# Nanobody edits against a DUF6673 domain-containing protein

The target was a DUF6673 domain-containing protein.

Target sequence: MNIFDKEFAFSSLNANDIERLEQAKAKLEKAEEAERQRAQQTPNMSYAEGIRGQCRIVEAFVDDVLGEGSAAALGLDGNDLGKALTVMTELTRAANQEKQKFDPSLLAPQLNREQRRKAKRRRHHG

Starting nanobody, numbered sequentially along the chain: QVQLVESGGGSVQAGGSLRLSCAASGSNFKIIISGWYRQAPGKQRELVAAILSYGVTDYADFVKGRFTISRDNAKNTVYLQMNSLKPEDTAVYYCKALVLSLGEGASPSDYWGQGTQVTVSS

Computed backbone of the complex, before any changes:
């Protein structure tokens, strides 16, 4: 997978990589809940510290999916939520484009010529 | 993708109160930041208050403790409680959300409501 001209060992057609993505999504939700509880227990938390907390959550998701140190390699420094969300979006978009390329309807089982034409002509893109 | 609908605007006498609501609807989305902005005639739109998904808030200086932003995660709704209203608070109030999709879809972006009028009489 290529993101901003850097290569990462992730494929949406690799079962281990997809499992890692699903685990990262679950971990993201738990991290958001934990940060909500931390904010409730920190009545004088600044908005800037809140932004940093969200950056930590998004950057950890990037590292969980793409490998440790990936967020830093993509230029994330824990202070820029806009950039962190942009990286997360590019990751999601690249994974979806890879998945669309290998849509199972385009790889349908060997059909006779007539059935293959009918099955194939309706699918598409995204 | 995501639609924001404001409600709760109207006319009130100075010193009165109003509660604005902004309901978000759509599928497969997560709101990262919600906020309220206002625009008086002939003026630029300005931030009133913002709230992160986990409850940390920011307020414009002119609020001076009179307004409170809050959210109800179960309803995907953000609120602005406006107390001690002044004629200077007269404006169209807009809800804004910074939204992230974790499925297929567009880049994260800001979504805006249509606005709700708040009018404060002397």
């Amino acid at each position: 997978m290529n993101i901003f001209d850097k290569e990462f060992a992730f494929s949406s057609l690799n079962a281990n990589d997809i499992e890692r993505l699903e685990q990262a999504k679950a971990k993201l939700e738990k991290a958001e809940e934990a940060e909500r509880q931390r904010a409730q227990q920190t009545p004088n938390m600044s908005y800037a510290e809140g932004i940093r907390g969200q950056c930590r959550i998004v950057e950890a998701f990037v590292d969980d999916v793409l490998g440790e140190g990936s967020a830093a390699a993509l230029g994330l420094d824990g202070n820029d939520l806009g950039k962190a969300l942009t990286v997360m979006t590019e990751l999601t978009r690249a994974a979806n484009q890879e998945k669309q390329k290998f849509d199972p309807s385009l790889l349908a089982p060997q059909l006779n010529r007539e059935q293959r034409r009918k099955a194939k002509r309706r699918r598409h893109h995204g | 993708q995501v639609q924001l609908v404001e409600s709760g605007g109207g006319s009130v006498q100075a010193g009165g109160s109003l509660r604005l609501s902004c309901a978000a609807s759509g599928s497969n989305f997560k709101i990262i930041i919600s906020g309220w902005y206002r625009q008086a005639p002939g003026k630029q739109r300005e931030l009133v208050a913002a709230i992160l998904s986990y409850g940390v808030t920011d307020y414009a200086d002119f609020v001076k403790g009179r307004f409170t932003i809050s959210r109800d995660n179960a309803k995907n709704t953000v609120y602005l409680q406006m107390n001690s209203l002044k004629p200077e608070d007269t404006a169209v109030y807009y809800c804004k959300a910074l939204v992230l999709s974790l499925g297929e879809g567009a880049s994260p972006s800001d979504y805006w409501g249509q606005g709700t009028q708040v009018t404060v009489s002397s």

All structures and outcomes here were computed, so stronger and weaker describe predicted interfaces rather than measured affinities.

## Round 1: K30P + V56D

K30P in CDR1 and V56D in CDR2 together underperformed the starting nanobody in silico. Neither version had a reliable placement on the target, so contacts could not explain the result. Proline restricts the backbone and aspartate puts a charge where valine was hydrophobic, but their effects were not separated. The starting design remained the current lead.

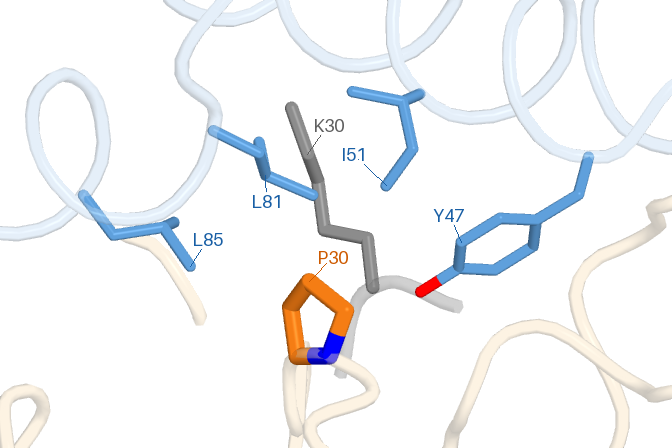
K30P, with the old binder laid onto the new pose, showing the old side chain in gray, the new one in orange and target Tyr47, Ile51, Leu81 and Leu85 in blue. In every panel, a dashed line is a polar contact in that particular model; only those that persist from model to model count as bonds in the text.

## Round 2: L52W

L52W left the modelled interaction about the same. Replacing this CDR2 leucine with a much larger aromatic side chain did not produce a trustworthy binding geometry, and the binder kept Leu52.

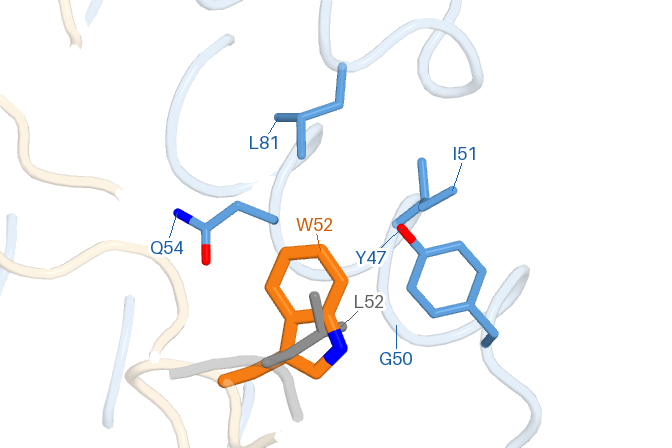
L52W with target Tyr47, Gly50, Ile51, Gln54 and Leu81.

## Round 3: Y54R + G103T

With Y54R + G103T, the modelled interaction got weaker. The pair exchanged an aromatic ring in CDR2 for a positive charge and a flexible glycine in CDR3 for a branched residue. The complex was too uncertain to trace the loss to either edit, and both were dropped.

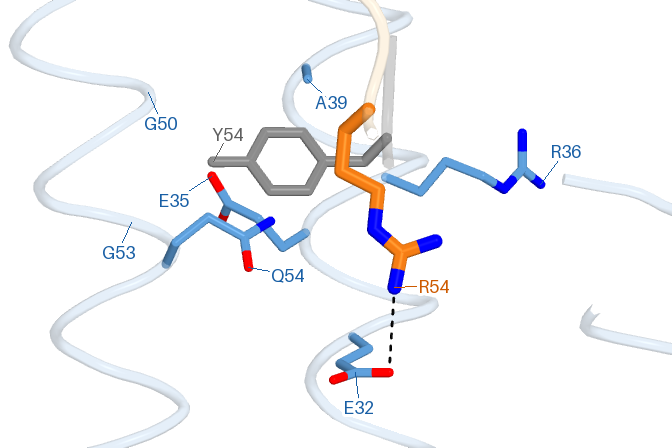
Y54R with target Glu32, Glu35, Arg36, Ala39, Gly50, Gly53 and Gln54.

## Round 4: L52K

L52K underperformed the current lead in silico and was discarded. There were no dependable contacts to compare. Since tryptophan had been tolerated here and lysine was not, this CDR2 position may prefer a hydrophobic side chain to a charged one.

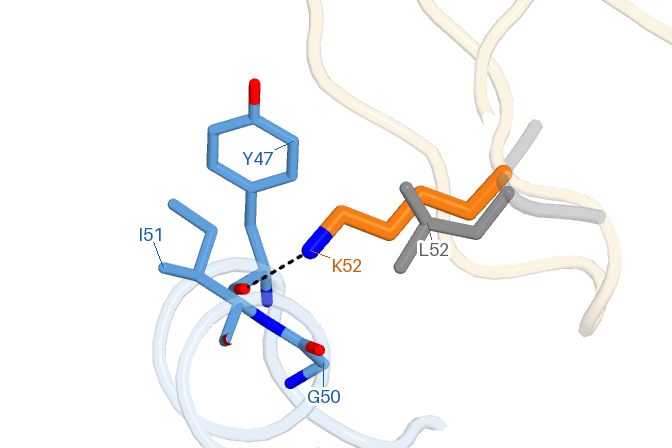
L52K with target Tyr47, Gly50 and Ile51.

## Round 5: T57L

T57L weakened the modelled interaction. It replaced a small, hydroxyl-bearing CDR2 residue with a larger hydrophobic one, but with the nanobody's position unresolved, the cause of the decline was unclear. Thr57 stayed in the binder.

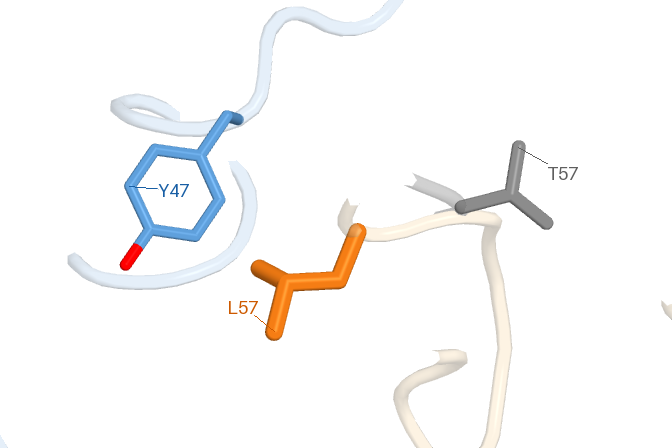
T57L with target Tyr47, the old binder superimposed on the new pose.

## Round 6: D58S

The D58S variant performed about as well as the current lead in silico. Removing this negative charge from CDR2 left the binding mode as uncertain as before, and the edit was not carried forward.

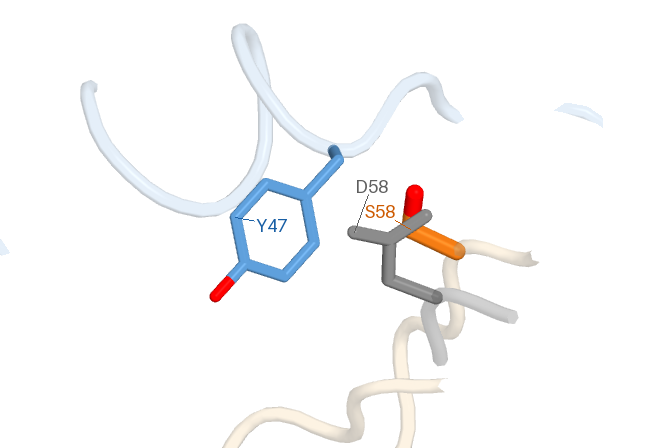
D58S with target Tyr47.

## Round 7: Y54R + S107T

Y54R in CDR2, this time paired with S107T in CDR3, gave a weaker modelled interaction, and neither edit was kept. No credible contacts were available. Both designs containing binder Arg54 had now lost ground, which cast suspicion on that residue, although it had not been tested alone.

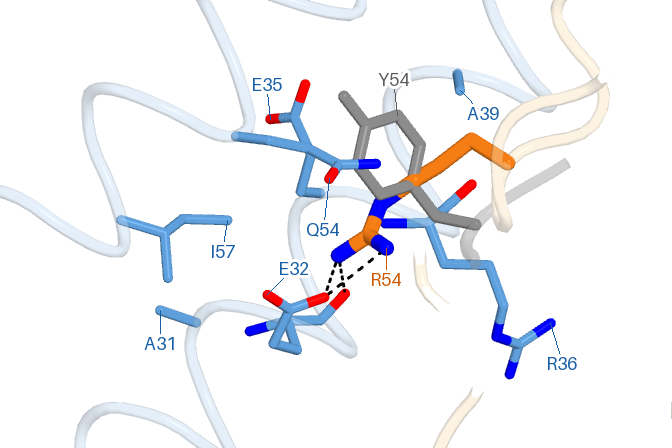
Y54R with target Ala31, Glu32, Glu35, Arg36, Ala39, Gln54 and Ile57.

## Round 8: T57Q

T57Q made no appreciable difference to the modelled interaction, and the current lead stood. Polar glutamine was tolerated at a CDR2 position where leucine had not been. That could reflect a preference for polar side chains, though the complex was too poorly defined to support the idea.

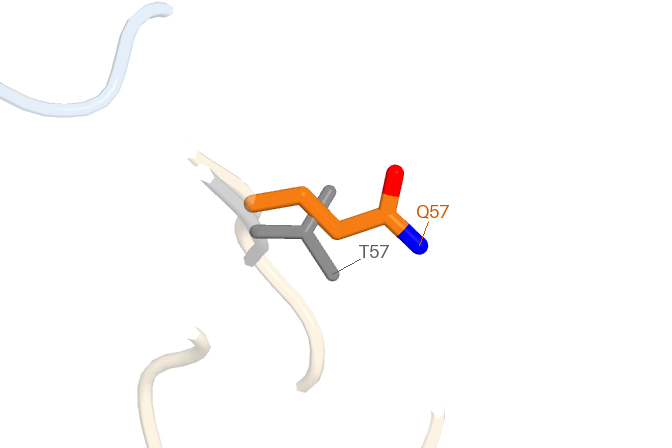
T57Q, with no target residue near enough to be drawn.

## Round 9: D58E

After D58E, the modelled interaction was essentially unchanged, and the nanobody still lacked a convincing placement. Neither lengthening this acidic CDR2 side chain nor removing its charge had mattered in the starting design. The binder retained Asp58.

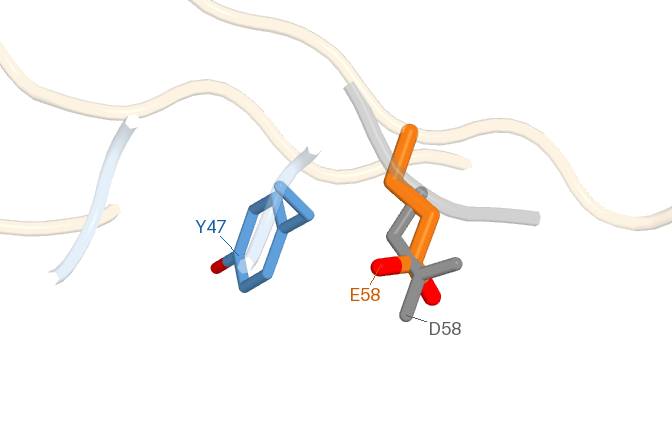
D58E with target Tyr47.

## Round 10: S107R

S107R came out roughly level with the current lead in silico. A long, positively charged side chain in place of this small CDR3 serine did not settle how the two proteins met, and the edit was set aside.

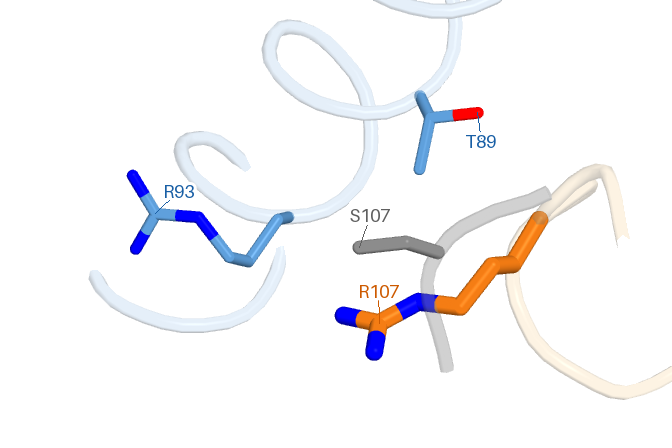
S107R with target Thr89 and Arg93.

## Round 11: I32Y

I32Y outperformed the starting design in silico and became the current lead. With isoleucine at this CDR1 position, the nanobody had no reliable placement. With tyrosine it had a defined one, in which binder Tyr32 rested against target Gln54 and Leu85.

Those target residues are both helical but far apart in sequence. Tyrosine reaches farther than isoleucine and combines a broad ring with a polar tip, so it plausibly suited a surface where a glutamine and a leucine lay close together.

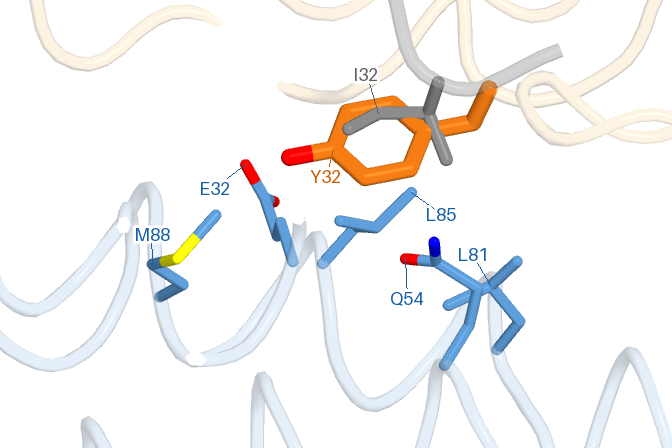
I32Y with target Glu32, Gln54, Leu81, Leu85 and Met88.

## Round 12: S53R

Adding S53R made the modelled interaction much stronger, and the current lead now carried I32Y + S53R. In CDR2, Ser53 had only grazed target Gln54. Arg53 formed a salt bridge with target Glu32 and a backbone hydrogen bond to target Gln54.

Nearby contacts shifted too. Binder Tyr32 exchanged its packing against target Gln54 for a backbone hydrogen bond to that residue and gained contact with target Leu81. Binder Tyr54 gained a hydrogen bond to target Glu32 while losing its contact with target Ala39 and its hydrogen bond to the backbone of target Gly50. The large gain probably came from placing a long, positive side chain within reach of an acidic residue, perhaps helped by this rearrangement.

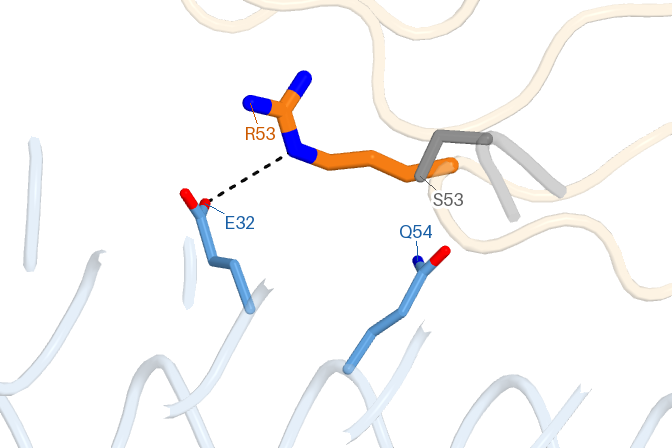
S53R with target Glu32 and Gln54.

## Round 13: R53K

R53K underperformed the current lead in silico, so the binder kept Arg53. Lys53 preserved the salt bridge with target Glu32 but lost the backbone hydrogen bond to target Gln54. Binder Tyr32 also lost its backbone hydrogen bond to that glutamine, and binder Leu100 came away from target Met88.

Positive charge alone therefore seemed not to account for arginine's advantage. Its flat guanidinium group offers more hydrogen-bonding directions and more packing surface than lysine's amine, and may have held the loops in a more favorable position.

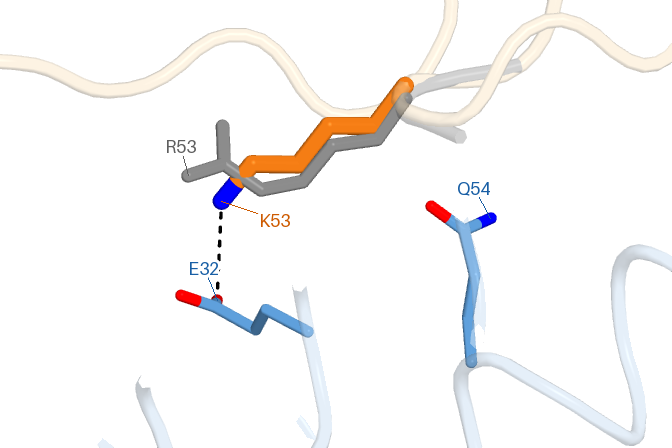
R53K with target Glu32 and Gln54.

## Round 14: Y54N + L100V

The modelled interaction got stronger with Y54N + L100V, and both edits joined the current lead. In CDR2, Tyr54 had hydrogen-bonded to target Glu32 and lain against target Glu32, Glu35, Arg36, Gln54 and Ile57. The smaller Asn54 hydrogen-bonded to target Glu35 and the backbone of target Gly50, while packing against target Glu35, Ala39 and Gln54. In CDR3, Leu100 had touched target Leu85 and Met88, whereas Val100 touched target Leu85 and Thr89.

Elsewhere, binder Lys30 gained a salt bridge with target Glu29, binder Tyr32 a hydrogen bond to target Glu32, and binder Ala50 a contact with target Tyr47. Binder Tyr32 lost its contact with target Leu81, and both it and Arg53 lost their backbone hydrogen bonds to target Gln54, so those bonds were apparently dispensable in this design.

One reading is that removing the bulky ring at binder position 54 freed target Glu32 to pair with binder Tyr32. Because the edits arrived together, however, neither could be credited alone.

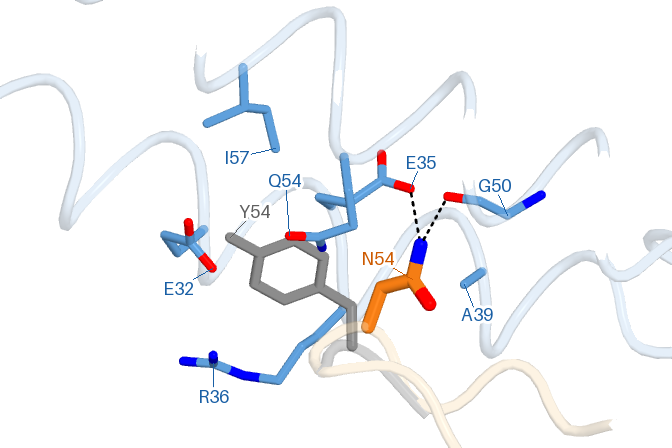
Y54N with target Glu32, Glu35, Arg36, Ala39, Gly50, Gln54 and Ile57.

## Round 15: T57A

T57A left the modelled interaction about where it was and was not adopted. Both threonine and alanine at this CDR2 position only brushed target Tyr47, which suggested that the hydroxyl contributed little. Polarity was evidently not required here, and such marginal contact did not explain the earlier loss with leucine.

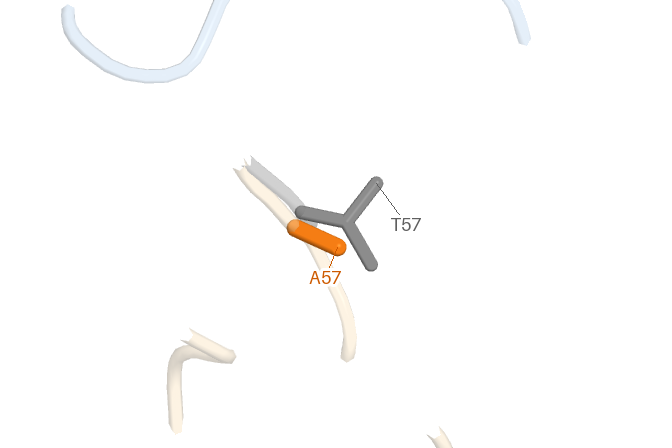
T57A, with no target residue close enough to appear.

## Round 16: Y32E + R53T

Y32E + R53T underperformed in silico, leaving the current lead unchanged. In CDR1, binder Tyr32 had hydrogen-bonded to target Glu32. Its glutamate replacement still touched target Leu85 but brought a negative charge close to that target glutamate. In CDR2, Arg53 had packed against target Glu32 and formed a salt bridge with it, whereas Thr53 simply rested against target Gln54. The salt bridge between binder Lys30 and target Glu29 also disappeared, as did the contact between binder Ile33 and target Leu81.

The pair likely turned attraction into repulsion at this acidic patch, although each edit's share of the loss was unknown.

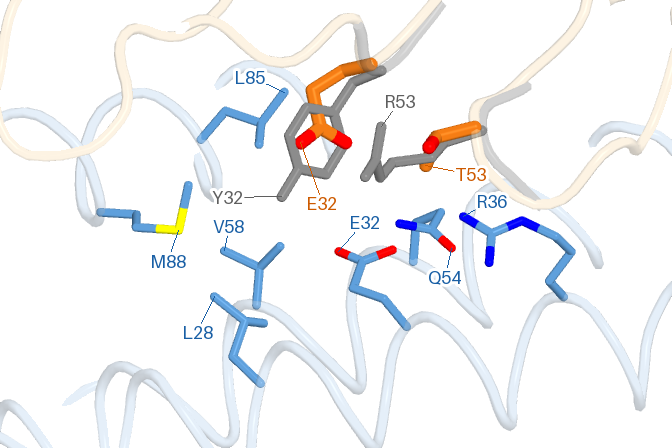
Y32E + R53T with target Leu28, Glu32, Arg36, Gln54, Val58, Leu85 and Met88.

## Final design: I32Y + S53R + Y54N + L100V

The best design overall was the one from round 14. It far outperformed the starting nanobody in silico, and its interface was predicted with confidence.

Final sequence: QVQLVESGGGSVQAGGSLRLSCAASGSNFKIYISGWYRQAPGKQRELVAAILRNGVTDYADFVKGRFTISRDNAKNTVYLQMNSLKPEDTAVYYCKALVVSLGEGASPSDYWGQGTQVTVSS

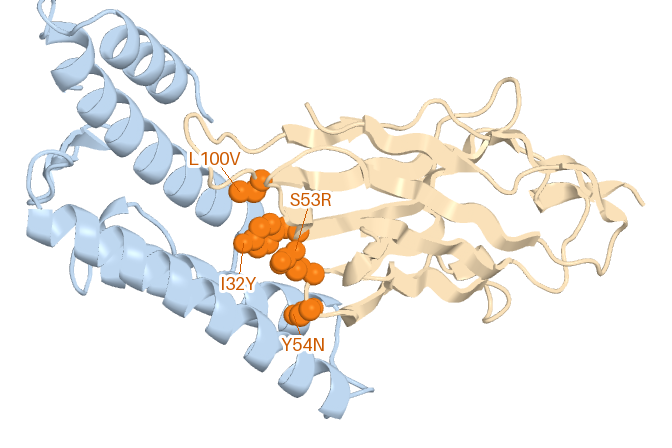
The whole final complex, with the target in pale blue, the binder in pale orange and the side chains that differ from the start as orange spheres.

## What the predictions favored

The predictions favored positive charge and hydrogen-bond donors facing the target's acidic helical patch of Glu29, Glu32 and Glu35. The clearest evidence, from single edits, was for tyrosine at binder position 32 and arginine at 53. In the final model both engaged target Glu32, and the tyrosine also lay against target Leu85. Binder Lys30 paired with target Glu29, and the compact, polar Asn54 linked target Glu35 to the backbone of target Gly50. Asn54 was supported only in combination with binder Val100.

Largely hydrophobic packing surrounded these contacts. Binder Ala50, Leu52, Val56 and Asp58 gathered around target Tyr47, and binder Ile33 met target Leu81. In CDR3, Val100, Leu102 and Pro108 covered the target's helical surface at Leu85, Thr86, Met88 and Thr89, while binder Gly103 made a backbone hydrogen bond to target Asn96. Most of these positions were never varied alone, so their preferences were inferred mainly from the model. Edits at binder positions 57, 58 and 107 brought no gain.

The predictions argued against lysine in place of binder Arg53 and, in the uncertain starting complex, against lysine at 52 or leucine at 57. From paired edits, they also suggested caution with arginine at 54 and with bringing an acidic side chain toward target Glu32 while removing its positive partner.